Student: The target is a DUF1934 domain-containing protein from Lachnospiraceae: MKVKMTMHTRQKYDGDLDSFVLEHSGVLMQRGEQFLLSYFQEGVHHGMKLYPTEGRLEIIRNWKEEEKLLYEGGVRWKVDYETEVGVLPLEFDTAEVDFRNVDFSRGQGEIRLYYTLFQFGQKVAETELSIAISPYSE
The starting design is an 87-residue minibinder: MEEDSLKDFKAKDVLKTLKRLLESFEKRRLKRSKDPELKELADEAEAIIDELSDDVGDEDYFSEEEVPKVKRLLKLLRKLWKFFYVF

Here is the predicted structure of the unmutated complex.
């Protein structure tokens, strides 16, 4: 099913506030109780795995499962994230993953992530990420 | 609560990675962008990298006095890379 995805990020760091919006089109698929959203961001393929029942969200960039980003309430996830130019040590300390008004079988839903990002062990930002998914319309 | 663990990483290794990330951003995005804000952020990040690299040896770690600049650098690079990564 073709969908539109709007990602609204708000990040706070030492009193500095940054906010931005990204829009993607993608393909939403159901695999059992989980959903997979396939999309491109800046020419790079991404897979978003949605687990509404477990309150978990995973993002796999370029099909590299070993470098997945995992978000789940109460979980502090560590990953050595390979970029084209080197390894970036990341940590995500997730307070909550909130699935709202979910009807992914109809291509609809909203997810809100609340997490703290660390890079090289340093706290970089407190983040609210809102992801809105809707049926693709021209 | 345990503080940030920057002391677990050699300063030269951190700066090498961050310099490569900045160079990759400049190569792929800045050449195509007319956004002067992105250029200013990239210029500041480069200046911080140059300053922190000036006297760093292979076995050195960041001093407590350098930590605020490293945190600023990490924030700048996060802002530059926000369009490429969801973190």
């Amino acid at each position: 099913m073709k969908v539109k995805m709007t990602m609204h990020t708000r990040q706070k760091y030492d009193g500095d506030l940054d906010s931005f919006v990204l829009e993607h089109s993608g393909v939403l698929m159901q695999r059992g109780e989980q959903f997979l959203l396939s999309y491109f961001q800046e020419g790079v393929h991404h897979g978003m795995k949605l687990y509404p029942t477990e309150g978990r969200l995973e993002i796999i960039r370029n099909w590299k499962e070993e470098e997945k980003l995992l978000y789940e309430g109460g979980v502090r996830w560590k990953v050595d994230y390979e970029t084209e130019v080197g390894v970036l040590p990341l940590e995500f300390d997730t307070a909550e993953v909130d699935f709202r008004n979910v009807d992914f079988s109809r291509g609809q839903g909203e997810i809100r992530l609340y997490y703290t990002l660390f890079q090289f062990g340093q706290k970089v930002a407190e983040t609210e990420l809102s992801i809105a998914i809707s049926p693709y319309s021209e | 609560m345990e503080e940030d663990s920057l002391k677990d990483f050699k300063a030269k290794d951190v700066l090498k990675t961050l310099k490569r990330l900045l160079e990759s951003f400049e190569k792929r995005r800045l050449k195509r962008s007319k956004d002067p804000e992105l250029k200013e952020l990239a210029d500041e990040a480069e200046a911080i990298i140059d300053e922190l690299s000036d006297d760093v040896g292979d076995e050195d770690y960041f001093s407590e006095e350098e930590v605020p600049k490293v945190k600023r650098l990490l924030k700048l690079l996060r802002k530059l890379w926000k369009f490429f990564y969801v973190f």
Where do they meet?

Tutor: Mostly along the target's strands and nearby loops. The binder's helix 1 lies against target T83, E84, V85 and F120, while helix 3 runs past target Y13, D16, D18 and F20. The binder's tail ends in F87, nestled among target Y81, L88, L90, F92 and L117. Nothing here is measured; every structure and outcome is computed.

Student: What does K79→N/K82→I/Y85→N, in helix 3 and the tail, do to binding?

Tutor: Predicted binding weakens, so the starting design stays. Binder K79 and K82 give up salt bridges to target D16 and D18, and the small N85 loses tyrosine's contact with target Y81 and T83. Either kind of loss could be responsible.

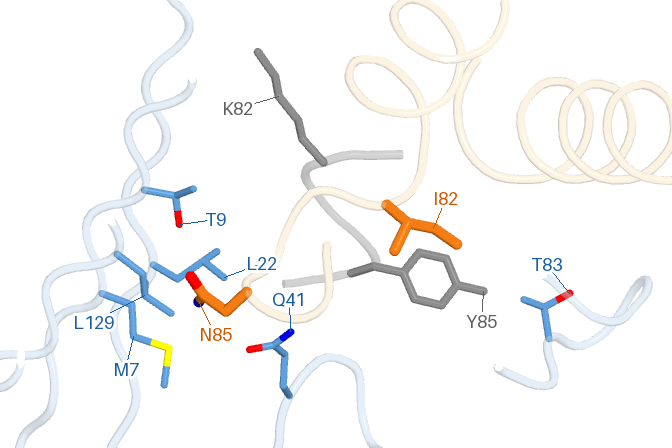
Y85→N and K82→I near target L22, Q41 and T83, with the old binder laid onto the new pose, old side chains gray, new ones orange and target residues blue. Throughout, dashed lines are the polar contacts of just the one model drawn; the text follows the consensus of the predictions, so the two can differ.

Student: Is D4→I/L74→F/V86→T tolerated without loss of affinity?

Tutor: Yes, predicted affinity is about unchanged, and the swaps aren't kept. Binder I4 loses a hydrogen bond to the target K123 backbone, F74 adds target F120 to its neighbours, and T86 trades nonpolar contact with target I59 for a hydrogen bond to Q41. Gains and losses may cancel.

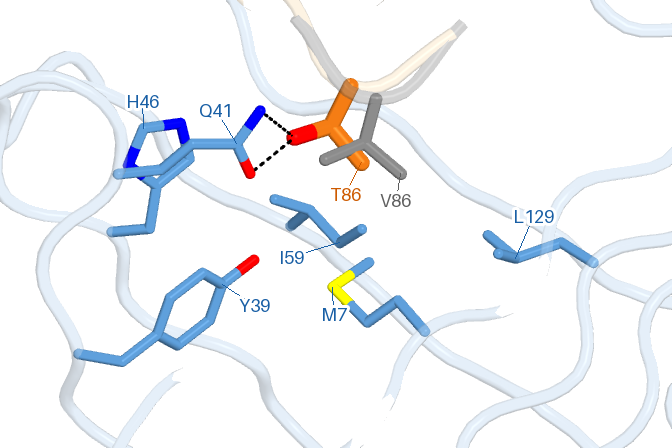
V86→T among target Q41, H46 and I59.

Student: Is binding better after S5→V/F9→L/K71→W?

Tutor: No, it's predicted to be far worse. Originally, binder S5 and F9 in the opening loop meet target G121, P89 and F120, while K71 in helix 3 touches target Q122. The variant can't be placed reliably on the target, so its contacts offer no explanation.

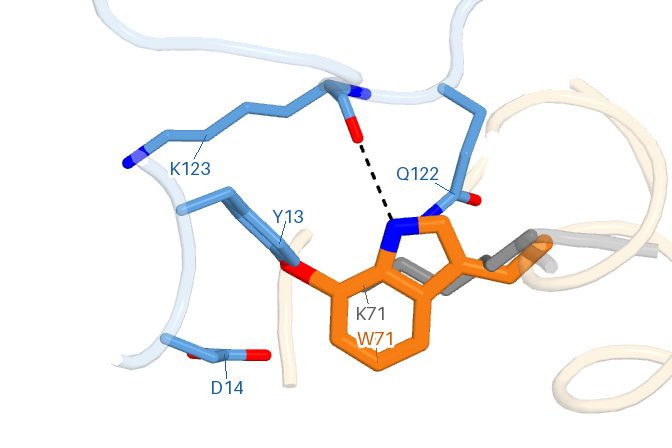
K71→W with target Y13, D14, Q122 and K123.

Student: Would you expect L6→A/S24→N to loosen the binder's hold?

Tutor: No, the modelled hold is much the same. Binder A6 rests against target Q122, which leucine only grazes. In helix 1, N24 exchanges serine's hydrogen bond to target E84 for contact with V85, suggesting that bond is dispensable. Neither swap is kept.

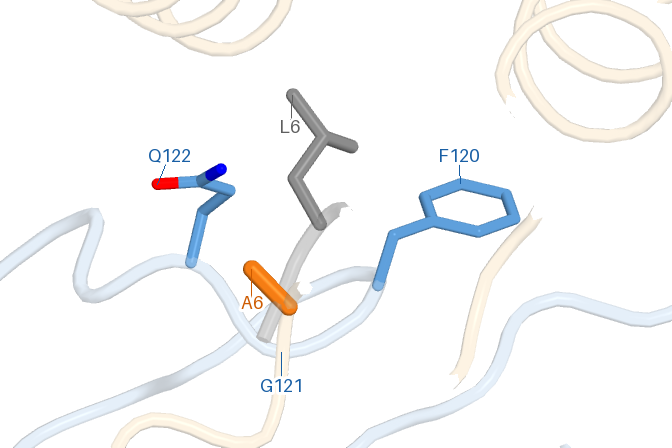
L6→A beside target F120, G121 and Q122.

Student: Would L21→P/K75→Y/Y85→E outcompete the starting design?

Tutor: No, it's predicted to lose by a wide margin. Binder P21 keeps target V85 but loses T83, and proline may distort helix 1 because it cannot donate a backbone hydrogen bond. Binder Y75 forfeits the salt bridge to target D16. Binder E85 pairs with target R61 and hydrogen-bonds to Y81, but the aromatic packing is gone. The blame can't be divided.

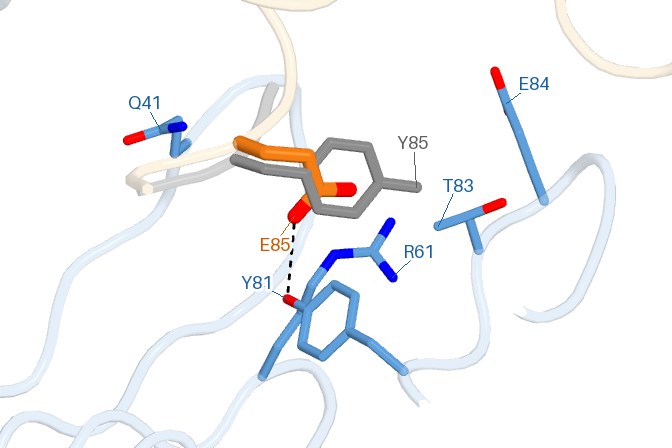
Y85→E near target R61, Y81 and T83.

Student: How does D4→N/K75→F affect binding?

Tutor: Predicted binding hardly moves, and the starting design remains. Binder N4 lets go of target G121, Q122 and K123. F75 still lies against target Y13 and D16, while binder R72 takes up a salt bridge to D16, perhaps covering for the missing lysine.

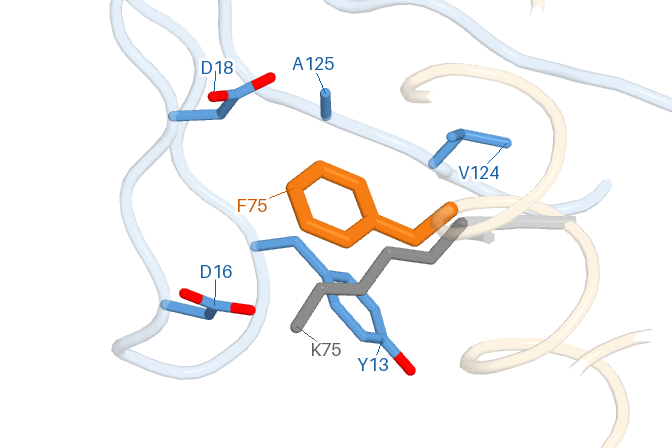
K75→F beside target Y13 and D16.

Student: Does affinity survive L21→F, in helix 1?

Tutor: Yes, and predicted affinity even improves. Leucine touches target T83 and V85; phenylalanine keeps both and extends to G86 and L88. Binder W81 also meets target L88. The larger ring probably covers this mostly nonpolar patch more fully. This lone swap earns the credit and gives the best design so far.

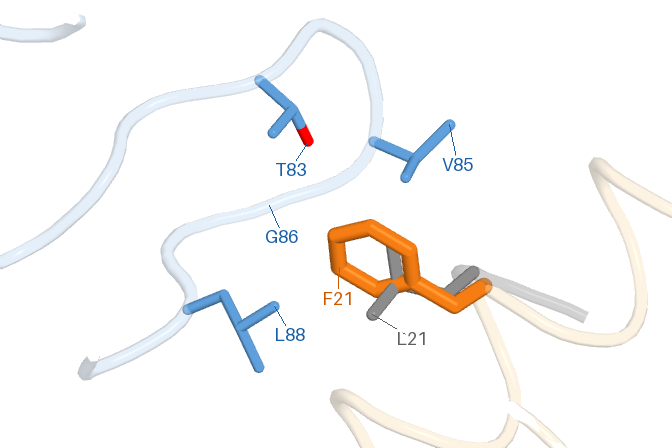
L21→F with target T83, V85, G86 and L88.

Student: Does adding R78→H/K82→Q, in helix 3, make binding better or not?

Tutor: Better, by prediction, and both swaps carry forward. Binder R78 hydrogen-bonds to target Q11; H78 instead bonds to target Y13 and sits against Y13, L117 and V124. Binder Q82 takes over the Q11 bond and stays on target F20, though lysine's salt bridge to D18 goes. Compact polar residues may suit this partly aromatic surface better than long cations, but neither swap is tested alone.

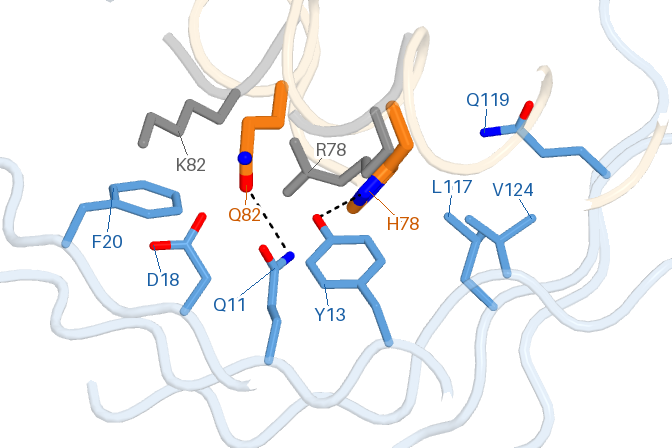
R78→H and K82→Q among target Q11, Y13, F20, L117 and V124.

Student: Would V14→Y/Q82→Y/F84→Q loosen the hold?

Tutor: Yes, the modelled hold loosens greatly. Binder Y14 stays on target F120, Y82 moves its hydrogen bond from target Q11 to T9, and Q84 leaves target E42 and R61 for Q41. Binder F9 also loses target P89 and F120. The bulkier Y14 might crowd it out, though any of the swaps could contribute.

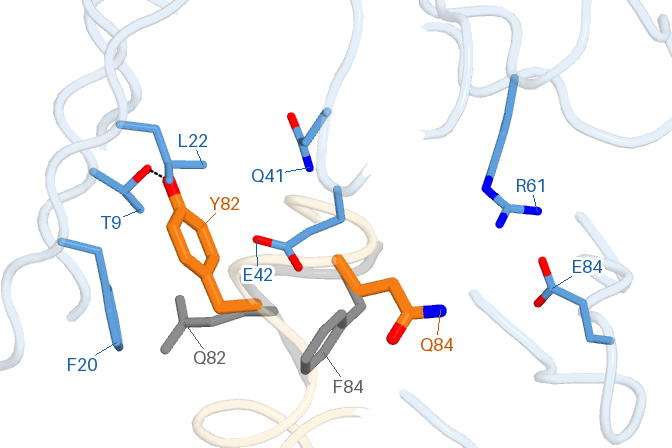
Q82→Y and F84→Q near target T9, F20, L22, Q41 and E42.

Student: Would D4→E/K75→R/Y85→R beat the best design so far for the target?

Tutor: No, it's expected to lose. Binder E4 gains a salt bridge to target R76 but approaches the like-charged E91. R75 preserves lysine's current pairing with target D14. Binder R85 finds no lasting partner, whereas tyrosine contacts target R61, Y81, T83 and E84. That vacancy is a plausible cause.

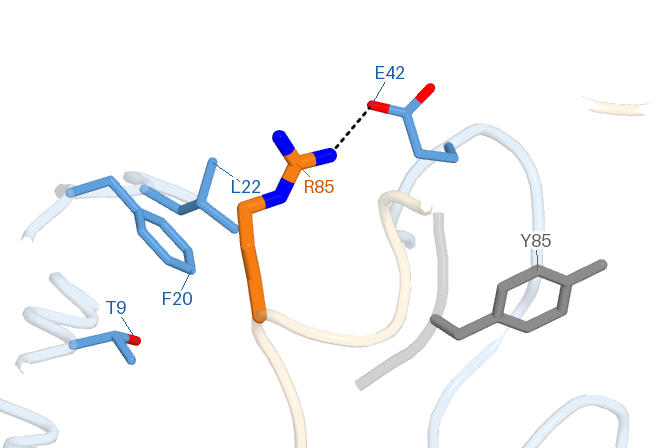
Y85→R with target T9, F20, L22 and E42, the old binder laid onto the new pose.

Student: What consequence does V86→P, in the tail, have?

Tutor: Essentially none for predicted binding, so valine stays. It only brushes target L69 and Y81, while proline settles against target H46, I59 and L69. A snugger appearance doesn't guarantee a gain.

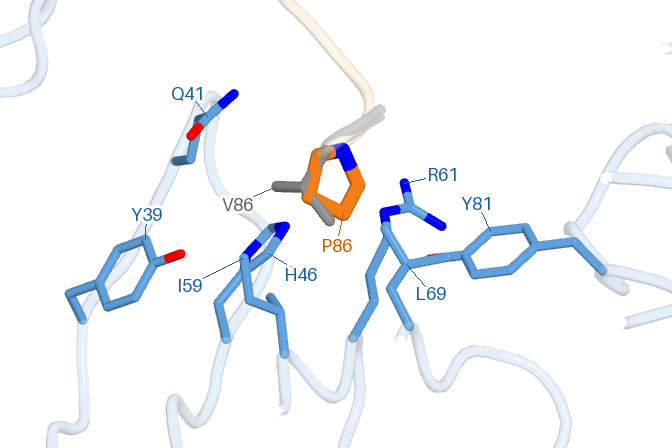
V86→P among target H46, I59 and L69.

Student: Can the binder take L6→N/L18→K without losing affinity?

Tutor: No, predicted affinity drops steeply. Binder N6 nearly loses target Q122. In helix 1, K18 hydrogen-bonds to target Q119 and still touches F120, but putting a charge against that nonpolar ring is probably costly. Binder H78 also comes away from target Y13.

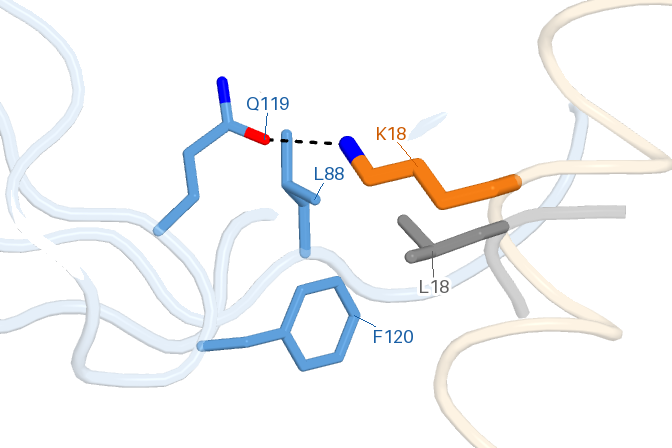
L18→K beside target L88, Q119 and F120.

Student: Is binding any better with F9→Y/T17→V?

Tutor: No better; it's computed to be about equal, and neither swap is kept. Binder Y9 retains target P89 and F120, so either aromatic ring seems to serve. In helix 1, V17 leaves target F120 and only skims V87 and L88.

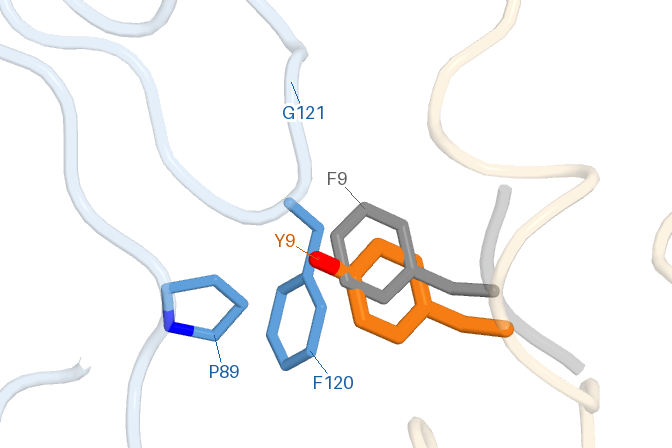
F9→Y with target P89, F120 and G121.

Student: Should K75→I/F84→H/V86→P weaken the grip?

Tutor: No, it's predicted to tighten, making this the best design so far. Binder I75 keeps target Y13 but drops the D14 salt bridge. At the end of helix 3, H84 replaces phenylalanine's contact with target E42 and backbone bond to R61 with hydrogen bonds to target R61 and E84; a polar ring may suit those charged neighbours. Binder P86 again meets target H46, I59 and L69. Proline alone is neutral, so the gain presumably needs at least one of the other swaps.

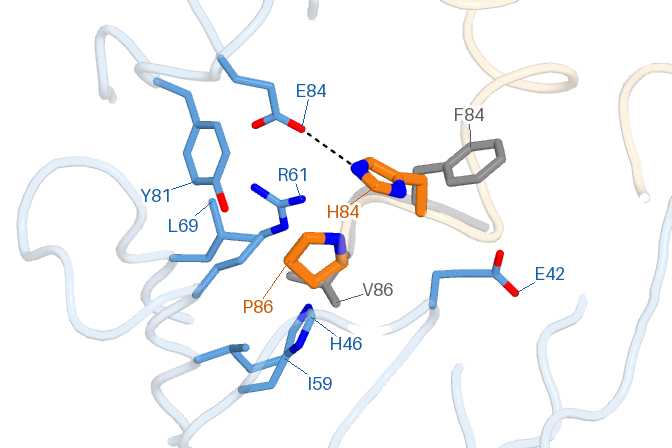
V86→P and F84→H among target H46, I59, R61, L69 and E84.

Student: Would S5→E outcompete that design?

Tutor: Plausibly not; the predictions have them evenly matched, so serine stays. Either residue in this binder loop touches target G121, and the added charge finds no salt bridge.

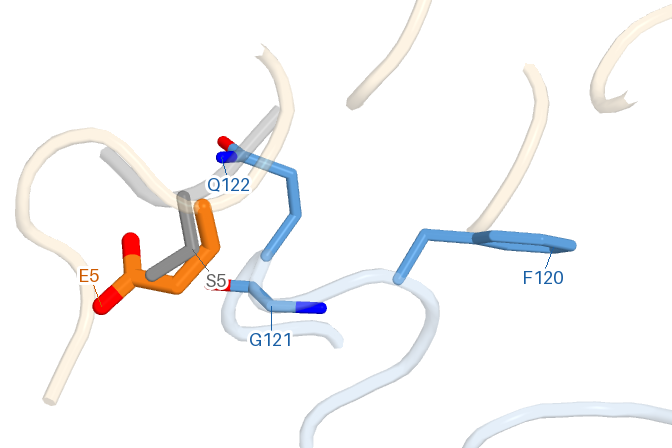
S5→E near target F120, G121 and Q122.

Student: What effect does E2→M have on binding?

Tutor: None to speak of is predicted, and it isn't kept. Neither side chain at this end of the binder makes lasting contact with the target.

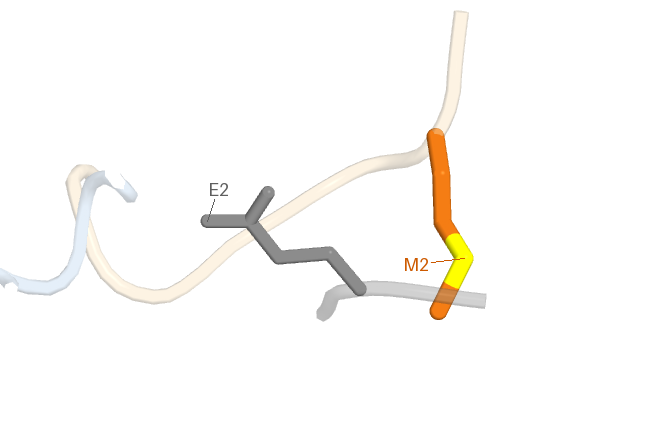
E2→M, with the old binder laid onto the new pose and no target residue close enough to draw.

Student: Is F83→V, in helix 3, tolerated?

Tutor: Yes, with predicted affinity about unchanged, though phenylalanine stays. Valine preserves the contacts with target F20 and L22 and the backbone hydrogen bond to Q41, and adds E42. A smaller nonpolar side chain seems sufficient here.

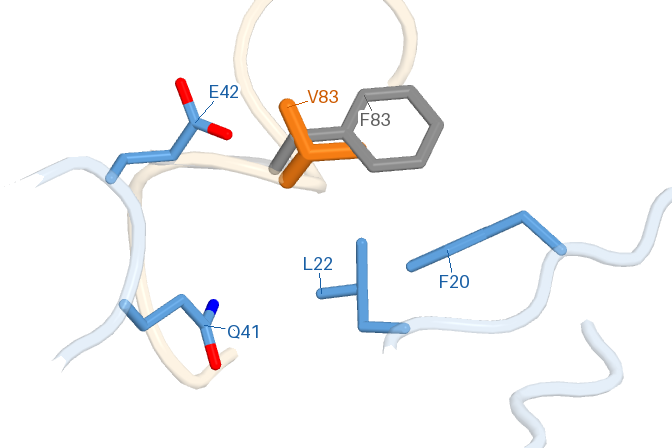
F83→V with target F20, L22, Q41 and E42.

Student: Does F87→L, at the tail's tip, improve binding or not?

Tutor: No, predicted binding is far worse. Phenylalanine sits among target L69, Y81, L88, L90 and F92. Leucine shifts to target M7, I59, Y71 and L129, and binder H84 loses its hydrogen bonds to target R61 and E84. Both side chains are nonpolar, so the ring's size and shape probably anchor the tail. F87 stays.

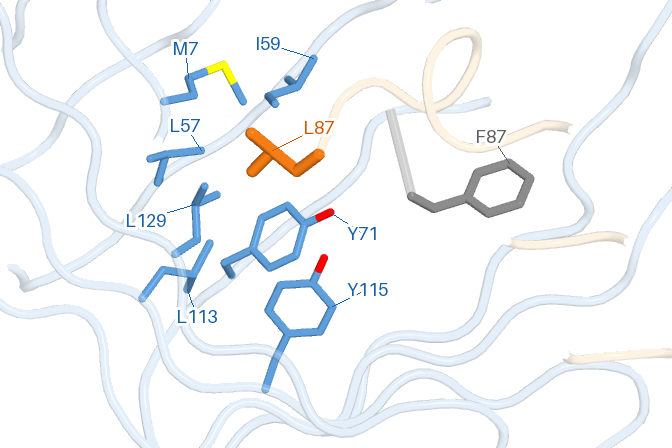
F87→L near target M7, I59, Y71 and L129, the old binder laid onto the new pose.

Student: Would you expect a looser hold from G57→K/L74→I?

Tutor: No, the computed hold is about the same, and neither swap is kept. Binder position 57 has no stable target contact either way. In helix 3, I74 retains target Q119, F120 and Q122 and loses V124, with no evident net cost.

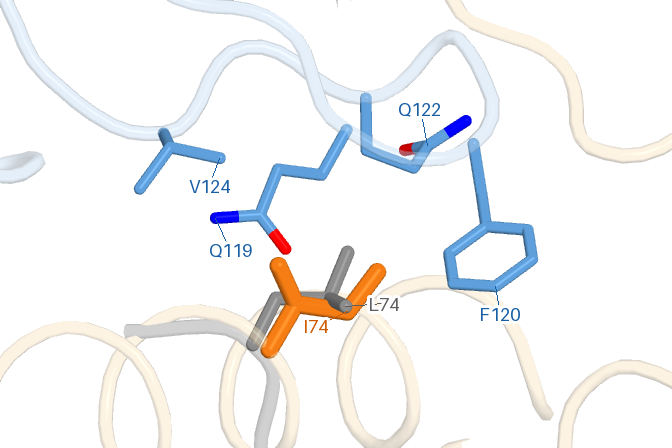
L74→I beside target Q119, F120, Q122 and V124.

Student: Which design comes out best overall?

Tutor: The one carrying L21→F/K75→I/R78→H/K82→Q/F84→H/V86→P. It's predicted to bind far better than the start, with a confidently modelled interface. Its sequence is: MEEDSLKDFKAKDVLKTLKRFLESFEKRRLKRSKDPELKELADEAEAIIDELSDDVGDEDYFSEEEVPKVKRLLILLHKLWQFHYPF

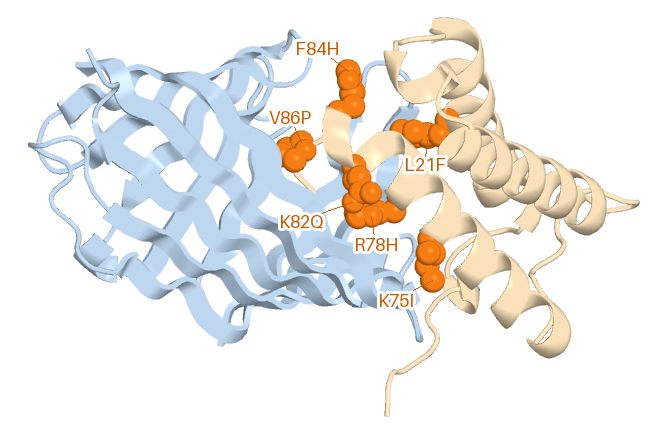
The final complex, with the target pale blue, the binder pale orange and side chains that differ from the start as orange spheres.

Student: So what does this target want from a binder?

Tutor: The predictions most clearly favor phenylalanine at binder position 87, in the pocket around target Y81, L90 and F92, and at 21, across target T83, V85, G86 and L88. Single swaps support both.

From combined swaps, they favor nonpolar binder residues around target F120, namely V14, L18, L74 and an aromatic at 9. They also favor compact hydrogen-bonding residues in helix 3: H78 and Q82 by target Y13 and F20, and H84 by target R61 and E84. Binder I75 and P86 supply nonpolar contact without a separately demonstrated benefit, and position 83 accepts phenylalanine or valine.

They argue against shrinking binder F87 to leucine. Less certainly, because other swaps come along, they also discourage proline at 21, lysine at 18, and replacing binder Y85 with asparagine or a charged residue.